# Minibinder variants against diphthamide synthase domain-containing protein

The target is diphthamide synthase domain-containing protein.

Target sequence: MRGVAFFSGGKDGLYAVYLAENMGIRVDQLLILKTSIGVSPHWENVDAIRKIAMSMNRSLLFFDMAKGTEALAHFVSKLGVDYVIAGDVHLEDHKIWVENLAKDANVKALEPLWGRDSEELAREMLEVGLKWAIIAVDKEKLPRDALGYTFESQEDLDNFLALYDVDPLGEYGEFHTVVLESPLFEMNFSLRIVDIKESGRYYWVKFDLREKSL

Starting binder sequence: SVLFIIVNIVILIEKGNVDEEVLAFMLDALDEAVKEEENPLIIKLASLLKQYTKGEVSADDLIDVVDEIWKNADDDQRFILRHIRELLEKLR

Co-folded model of the target and the binder:
């Protein structure tokens, strides 16, 4: 059984790959979507996402959504996969969109994180060795100072949740992340912030990933 | 960056089960990126990768060019080149 996973370099998409592979699904292909309008912190840092995909030894595929959803379904139908995989937890509109895409591509949708408790998932991710950093925050939900906050331990999560009243995974867009360490990486990273930017809803960072010695 | 596109193509090949339409899509992205590339050795590597996908050259031919690029590569380039070289070793 083979899958392609939607991917941004964030913890949810990466953990979805981890869980899918534990279910016996080989995920060799990661898919990043280019949207034509708006600022995406992950897209603005796409070279860092390429480093992550390389460390995972997975192929990173780019699809431009200007070509439309029908063209995306056709592209997915040609990947030789049985599943399209996403890291949705509670956003039903996103899950339905993935299910409709899978139907149109004649593949199955897999959402390994769906309906799980956000805090339980965050603790589980830390337990299996994921470490991640905040790269974008919603101006109305988190202060600019939360940028670069790194989750390496249960204590880091406890401290974060004691300071801020947000979804532990940022599922409703309160924050976005990049994974620095995981069991899927051949090479772990440290975060180097290059610049702090502001656009629309978000404060966000331009960053680079620095190779950690093993 | 041309080296990132090259490593993505080599990963796809090394994993196997490559659909020809997907490979053509990625090679078109490589051709576009090469238009702005100024390093003649990186341009050569991109050309050899295309020939490799057609069975016209060997993984050793690619490794030789990777090793030549390495000599004057910066740290970011060396990170990518190391990964490319490791994958090409598996394809020998």
């Amino acid at each position: 059984m083979r899958g392609v996973a939607f991917f941004s370099g964030g913890k949810d998409g990466l953990y979805a790959v981890y869980l899918a592979e534990n279910m016996g699904i080989r995920v060799d292909q990661l898919l990043i979507l280019k949207t034509s309008i708006g600022v995406s912190p992950h897209w603005e840092n796409v070279d860092a996402i390429r480093k992550i995909a390389m460390s995972m030894n997975r192929s990173l595929l780019f699809f431009d959504m200007a070509k439309g959803t029908e063209a995306l379904a056709h592209f997915v139908s040609k990947l030789g996969v049985d599943y399209v995989i996403a890291g949705d937890v509670h956003l039903e509109d996103h899950k339905i969109w993935v299910e409709n895409l899978a139907k149109d591509a004649n593949v199955k949708a897999l959402e390994p994180l769906w309906g799980r408790d956000s805090e339980e998932l965050a603790r589980e991710m830390l337990e299996v060795g994921l470490k991640w950093a905040i790269i974008a925050v919603d101006k109305e939900k988190l202060p600019r100072d939360a940028l670069g906050y790194t989750f390496e331990s249960q204590e880091d999560l406890d401290n974060f949740l004691a300071l801020y009243d947000v979804d532990p995974l940022g599922e409703y867009g309160e924050f976005h992340t990049v994974v620095l360490e995981s069991p899927l990486f051949e090479m772990n990273f440290s975060l180097r912030i290059v610049d702090i930017k502001e656009s629309g809803r978000y404060y966000w960072v331009k960053f680079d990933l620095r190779e950690k010695s093993l | 960056s041309v080296l990132f596109i090259i490593v993505n193509i080599v990963i796809l090949i090394e994993k196997g089960n490559v659909d020809e339409e997907v490979l053509a899509f990625m090679l078109d992205a490589l051709d576009e990126a090469v238009k702005e590339e100024e390093n003649p050795l990186i341009i050569k590597l991109a050309s050899l990768l295309k020939q490799y996908t057609k069975g016209e050259v060997s993984a050793d031919d690619l490794i030789d060019v990777v090793d030549e690029i390495w000599k004057n590569a910066d740290d970011d380039q060396r990170f990518i080149l190391r990964h490319i070289r490791e994958l090409l070793e598996k394809l020998r």

All structures here are computed rather than measured, so every effect on binding is a prediction.

## Histidine in place of Ile11

Problem: Ile11, in the binder's first helix, rests against target Arg58. Can histidine do the same job?

Solution: The predicted effect is strongly negative, and the starting design remains the current lead. No reliable binding pose emerges, but a polar ring may be a poor substitute for a branched hydrocarbon here.

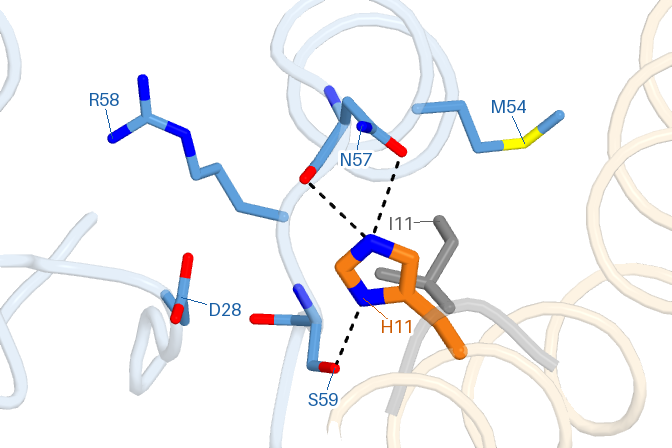
Histidine (orange) in place of binder Ile11 (gray), with target Asp28, Met54, Asn57, Arg58 and Ser59 in blue. Each close-up shows one of several predicted models, with close polar atoms joined by dashes; the description keeps to bonds found in a majority of the models.

## Glutamate in place of Ala29

Problem: Ala29, in the binder's second helix, has no lasting contact with the target. What does glutamate do there?

Solution: Predicted affinity increases, and the change is carried forward. Glu29 only grazes target Phe62, so the contacts in this model do not explain the gain.

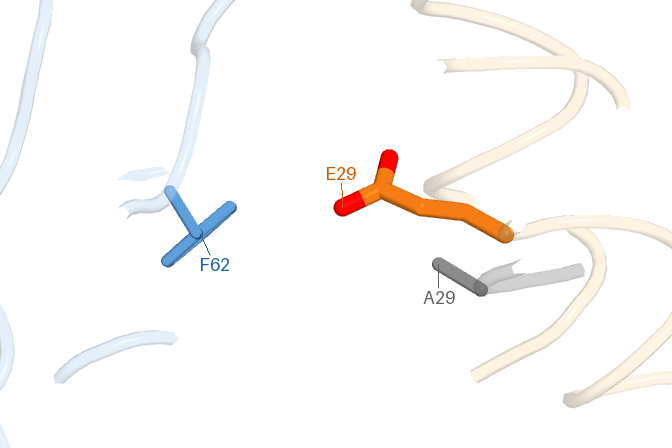
Glutamate in place of binder Ala29, with target Phe62.

## Leucine in place of Phe4

Problem: Phe4, early in the binder's first helix, lies against target Asp47, Arg50 and Met54. How does leucine compare?

Solution: This variant is predicted to bind much more tightly and becomes the current lead. Leu4 meets target Asp47, Arg50 and Lys51. Nearby, binder Ser1 gains a backbone hydrogen bond to target Asp47 and binder Ile5 reaches target Arg50, though some contacts elsewhere lapse. The smaller side chain probably lets this end of the helix sit closer.

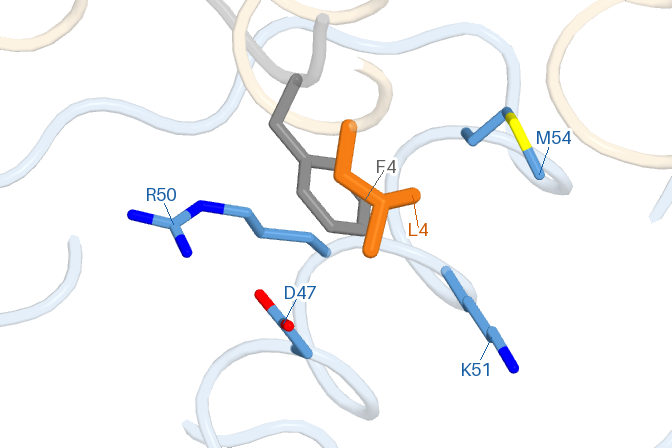
Leucine in place of binder Phe4, with target Asp47, Arg50, Lys51 and Met54.

## Tryptophan in place of Glu21, leucine in place of Met26, aspartate in place of Phe79

Problem: In the binder's second helix, Glu21 brushes target His74 and Lys78, and Met26 meets target Leu61. Phe79, in its fifth helix, covers target Met54, Met187, Phe189 and Glu211. What follows when all three change?

Solution: Predicted affinity is far lower, and the current lead stays. Trp21 contacts target Phe75 and Lys78, and Leu26 keeps target Leu61. Asp79, however, leaves the hydrophobic patch and puts a negative charge beside target Glu211. That is a plausible cause, though it is not tested alone.

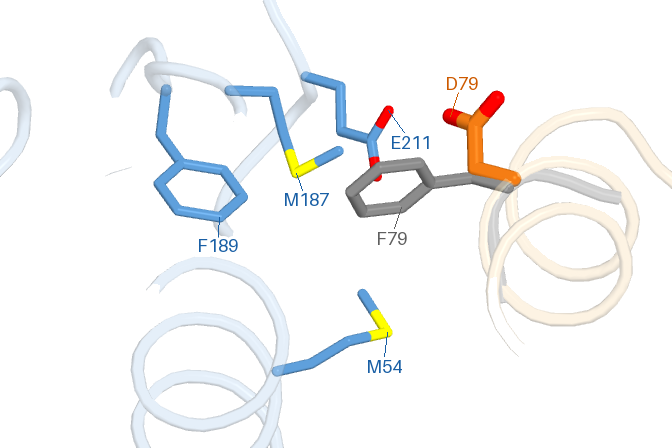
Aspartate in place of binder Phe79, with target Met54, Met187, Phe189 and Glu211.

## Isoleucine in place of Glu21

Problem: Binder Glu21 makes only glancing contact with target His74 and Lys78. Does isoleucine make a difference?

Solution: The change is predicted to be damaging and is dropped. Ile21 finds no stable partner on the target, and the binder likely loses an electrostatic attraction to target Lys78.

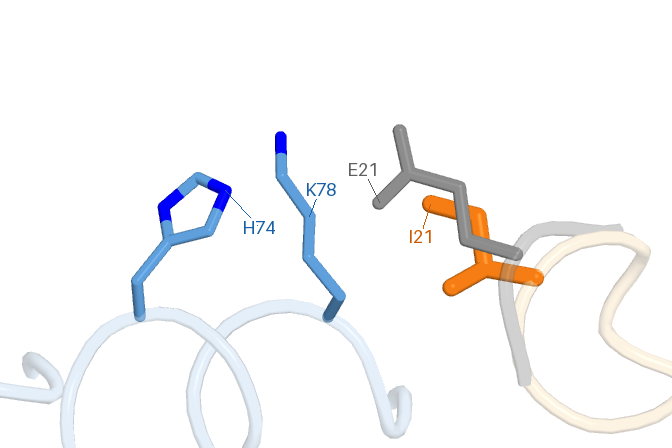
Isoleucine in place of binder Glu21, with target His74 and Lys78.

## Methionine in place of Phe79

Problem: Binder Phe79 sits among target Met54, Met187, Phe189 and Glu211. How does methionine fare there?

Solution: The predicted effect is positive, making this variant the current lead. Met79 trades target Phe189 for Lys51 and keeps the other partners. Binder His83 gains a hydrogen bond to target Asn57, while binder Met26 eases off target Leu61. A flexible hydrophobic chain may follow this surface better than a rigid ring.

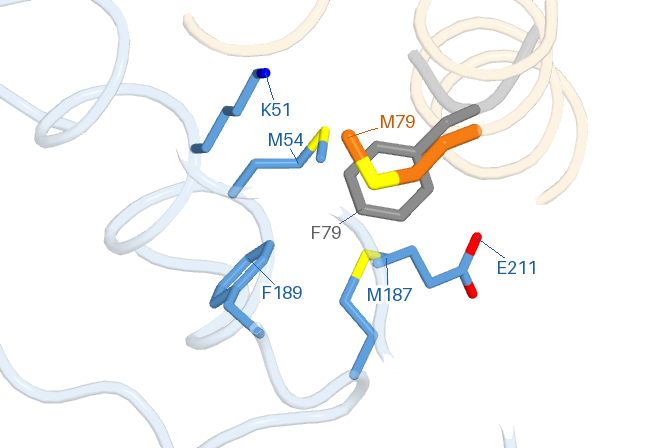
Methionine in place of binder Phe79, with target Lys51, Met54, Met187, Phe189 and Glu211.

## Tyrosine in place of Lys15, methionine in place of Val22, threonine in place of Met79

Problem: Lys15, in the binder's first helix, forms a salt bridge with target Asp28 and a hydrogen bond to the backbone of target Asn57. Binder Val22 touches target Phe75, and binder Met79 occupies the patch around target Met54. How do these changes act together?

Solution: Predicted affinity decreases sharply, and none is kept. With no dependable pose, the cause is uncertain. Losing the salt bridge and shortening the side chain at position 79 could both contribute.

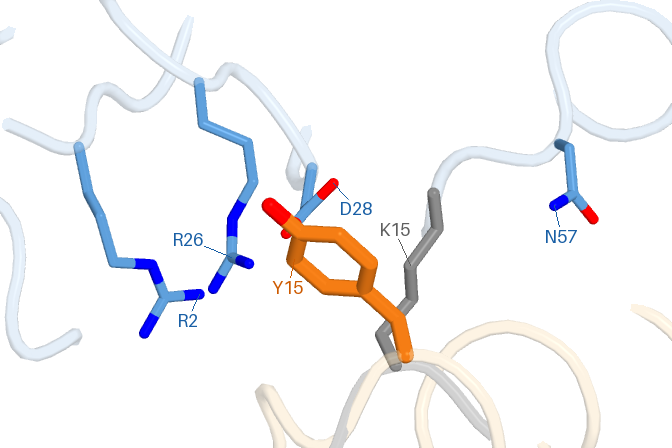
Tyrosine in place of binder Lys15, with the variant overlaid on the earlier pose beside target Arg2, Arg26, Asp28 and Asn57.

## Isoleucine in place of Leu87

Problem: Leu87, in the binder's fifth helix, just reaches target Asn57. What happens with its isomer?

Solution: Predicted affinity is about the same, so the current lead keeps leucine. Ile87 skims the same residue, suggesting that branching matters little at this edge of the interface.

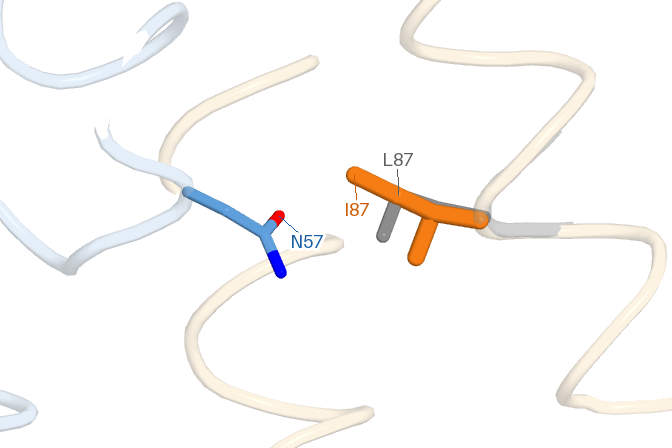
Isoleucine in place of binder Leu87, with target Asn57.

## Glutamine in place of Leu4

Problem: Binder Leu4 nestles among target Asp47, Arg50 and Lys51. How does polar glutamine fare with these charged neighbors?

Solution: The variant is predicted to bind more weakly and is set aside. Gln4 hydrogen-bonds to the backbone of target Asp47 and still touches Arg50, but loses Lys51. The hydrocarbon stems of these target side chains seem to favor a nonpolar partner.

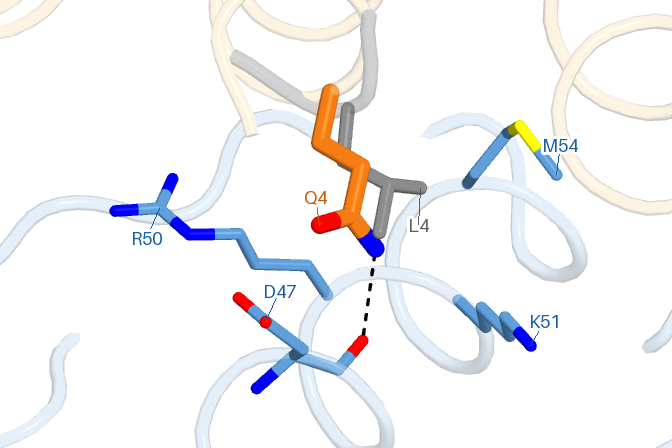
Glutamine in place of binder Leu4, with target Asp47, Arg50, Lys51 and Met54.

## Asparagine in place of Asp19, threonine in place of Glu29, leucine in place of Ile80

Problem: Asp19, in a binder loop, grazes target Lys78. Binder Glu29 now forms a salt bridge with target Arg50 and leans on target Phe62, while binder Ile80 contacts target Met54. What is the combined effect?

Solution: The combination is predicted to be very damaging and is discarded. Asn19 hydrogen-bonds to the backbone of target Lys78 and Leu80 keeps its partner, but Thr29 hardly reaches target Arg50. Binder Asn8 also loses its hydrogen bond to the backbone of target Leu60, and binder Asp76 its salt bridge with target Lys51. These polar losses may explain the decline, though no single change can be blamed.

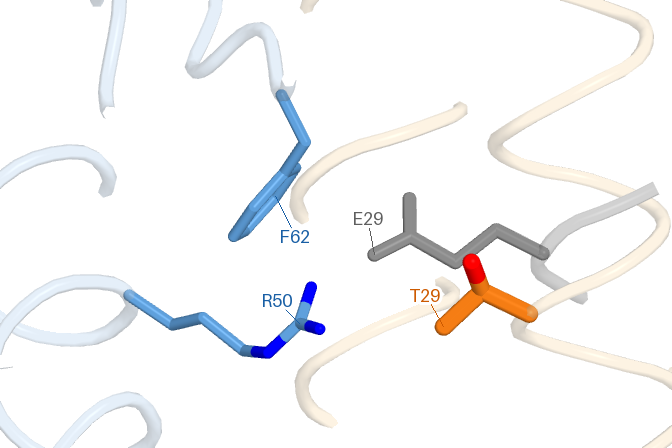
Threonine in place of binder Glu29, with target Arg50 and Phe62.

## Tryptophan in place of Leu4, tyrosine in place of Lys15 and of Met26

Problem: Binder Leu4 contacts target Asp47, Arg50 and Lys51, binder Lys15 engages target Asp28 and Asn57, and binder Met26 skims the target strand from Ser59 to Leu61. What do aromatic rings do at these positions?

Solution: Predicted affinity is much lower, so the current lead stands. Trp4 shifts from target Asp47 toward Met54, Tyr15 lies on target Arg26 and Asp28 without a salt bridge, and Tyr26 hydrogen-bonds to target Gln29. Binder Ser1 and Glu29 lose their bonds to target Asp47 and Arg50, respectively. Together, the rings may nudge the binder out of position.

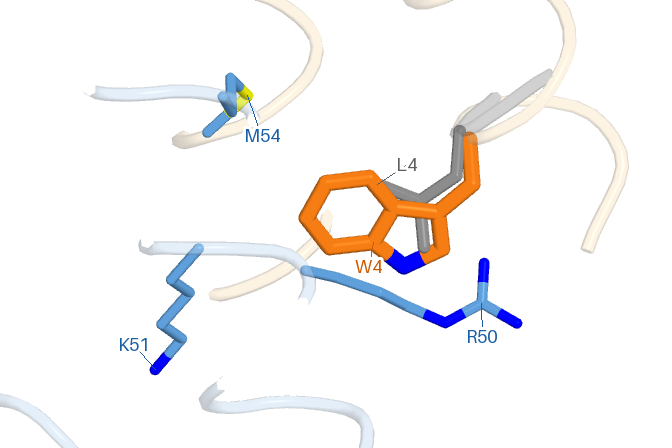
Tryptophan in place of binder Leu4, with the old binder overlaid on the new pose beside target Arg50, Lys51 and Met54.

## Tyrosine in place of Leu12, methionine in place of Phe25 and of Glu86

Problem: Leu12, in the binder's first helix, touches target Ser59 and makes a backbone hydrogen bond to it. Phe25, in the second, meets target Phe62, and Glu86, in the fifth, lies near target Glu186. How does this trio of changes fare?

Solution: It is predicted to be advantageous, and all three enter the current lead. Tyr12 stays against target Ser59 without the hydrogen bond, and binder Ile11 now reaches that serine too. Met25 contacts target Phe75, and Met86 brushes target Glu186. Relief of repulsion between the glutamates may help, but the contributions cannot be separated.

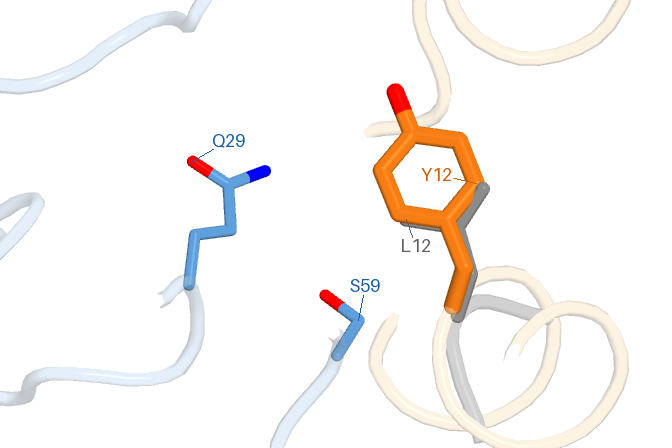
Tyrosine in place of binder Leu12, with target Gln29 and Ser59.

## Alanine in place of Val7

Problem: Val7, in the binder's first helix, presses against target Met54. What does trimming it to alanine do?

Solution: Predicted affinity is essentially unchanged, and valine stays. Ala7 still touches target Met54, and binder Ile11 joins it there, perhaps making up for the lost bulk.

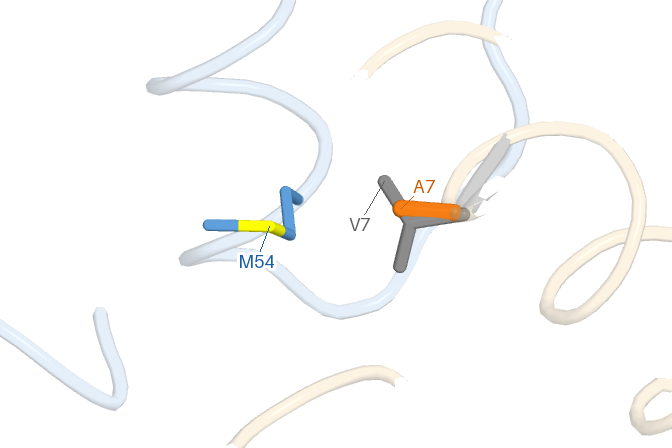
Alanine in place of binder Val7, with target Met54.

## Valine in place of Ile11, lysine in place of Glu21, tryptophan in place of Asp76

Problem: Binder Ile11 lies along target Asn57, Arg58 and Ser59. Binder Glu21 and Asp76 form salt bridges with target Lys78 and Lys51, respectively. What comes of changing all three?

Solution: The predicted effect is negative, and the variant is dropped. Val11 loses target Asn57, Lys21 has no settled contact, and Trp76 rests on target Lys51 without pairing charges. The missing salt bridges are a likely reason.

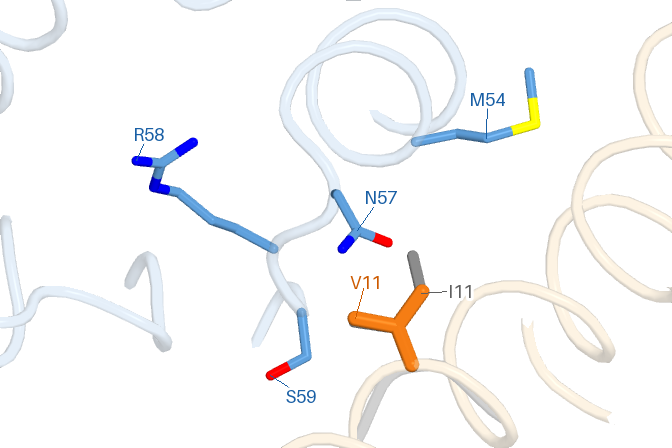
Valine in place of binder Ile11 in the combined variant, with target Met54, Asn57, Arg58 and Ser59.

## Valine in place of Ile11 alone

Problem: With binder Ile11 spanning target Asn57 to Ser59, what does valine do by itself?

Solution: It is predicted to be tolerated, with no clear gain, so isoleucine remains. Val11 keeps target Arg58 and Ser59, which apparently suffices. This points to the changes at binder positions 21 and 76, singly or together, as the source of the previous decline.

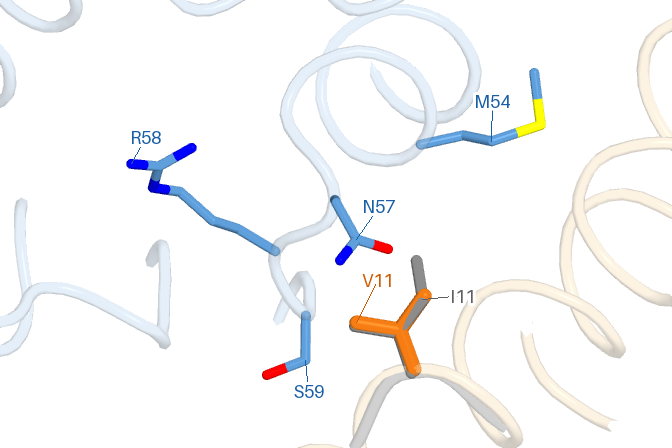
Valine in place of binder Ile11, with target Met54, Asn57, Arg58 and Ser59.

## Tyrosine in place of Leu4

Problem: Binder Leu4 sits against target Asp47, Arg50 and Lys51. How does tyrosine compare?

Solution: Predicted affinity decreases, and leucine is retained. Tyr4 keeps target Arg50 and Lys51 but loses Asp47, and new contacts around target Lys78 and Gly80 do not compensate. As with phenylalanine, a ring seems to fit less well than leucine.

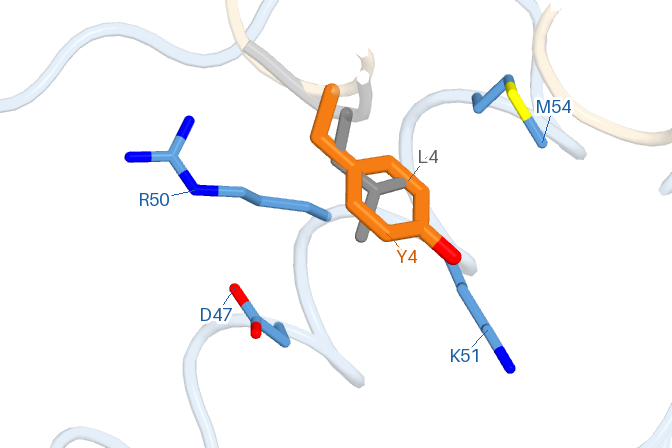
Tyrosine in place of binder Leu4, with target Asp47, Arg50, Lys51 and Met54.

## Glutamate in place of Asp76

Problem: Asp76, in the binder's fifth helix, pairs with target Lys51 while lying near the negative charge of target Asp208. Does a longer acid shift the balance?

Solution: The predicted effect is about neutral, and the current lead keeps aspartate. Glu76 adds packing against target Lys51, but both the salt bridge and the nearby like charge persist, which probably explains the similar result.

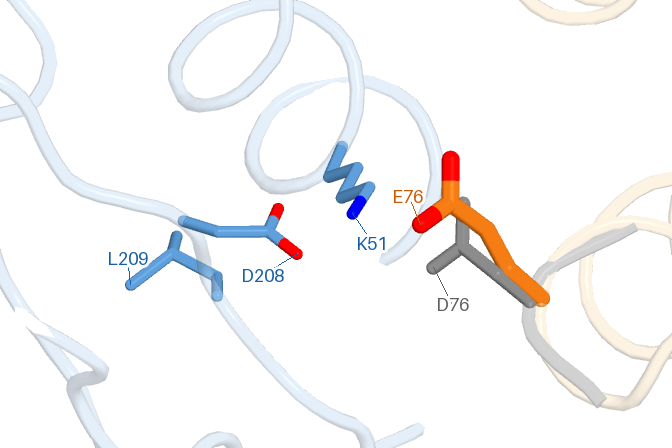
Glutamate in place of binder Asp76, with target Lys51, Asp208 and Leu209.

## What the target wants from a binder

The best design overall has leucine in place of Phe4, tyrosine in place of Leu12, glutamate in place of Ala29, and methionine in place of Phe25, Phe79 and Glu86. It is predicted to bind far more tightly than the start, with a confidently modeled interface.

Final binder sequence: SVLLIIVNIVIYIEKGNVDEEVLAMMLDELDEAVKEEENPLIIKLASLLKQYTKGEVSADDLIDVVDEIWKNADDDQRMILRHIRMLLEKLR

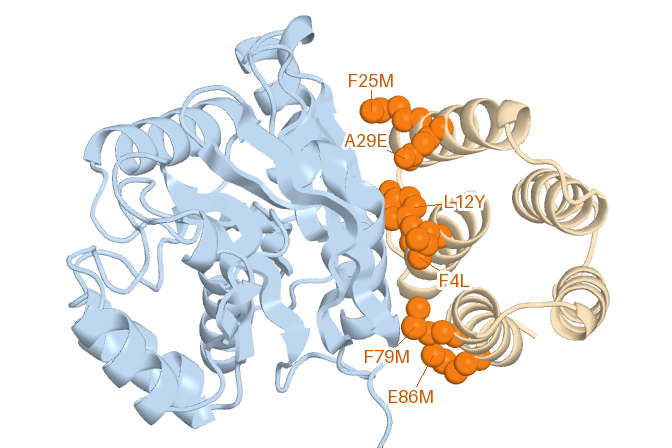
The final complex, with the target pale blue, the binder pale orange and side chains that differ from the start as orange spheres.

In the binder's first helix, the predictions favor leucine at position 4, against target Asp47, Arg50 and Lys51, and isoleucine or valine at 11, against target Arg58 and Ser59. Binder Asn8 bonds to the backbone of target Leu60 and binder Lys15 pairs with target Asp28, though neither is tested alone. In the fifth helix, position 79 favors a hydrophobic side chain on target Met54 and Met187, with methionine ahead of phenylalanine.

Around these contacts, the models favor acids at binder positions 21, 29 and 76, facing target Lys78, Arg50 and Lys51, respectively. Binder Tyr12, Met25 and Met86 are supported only as a group, while positions 7 and 87 accept conservative changes.

The predictions argue against aromatic rings or glutamine at binder position 4, histidine at 11 and loss of the acid at 21. Less directly, the combined variants also warn against short polar residues at 79 and against giving up the charges at 15, 29 or 76.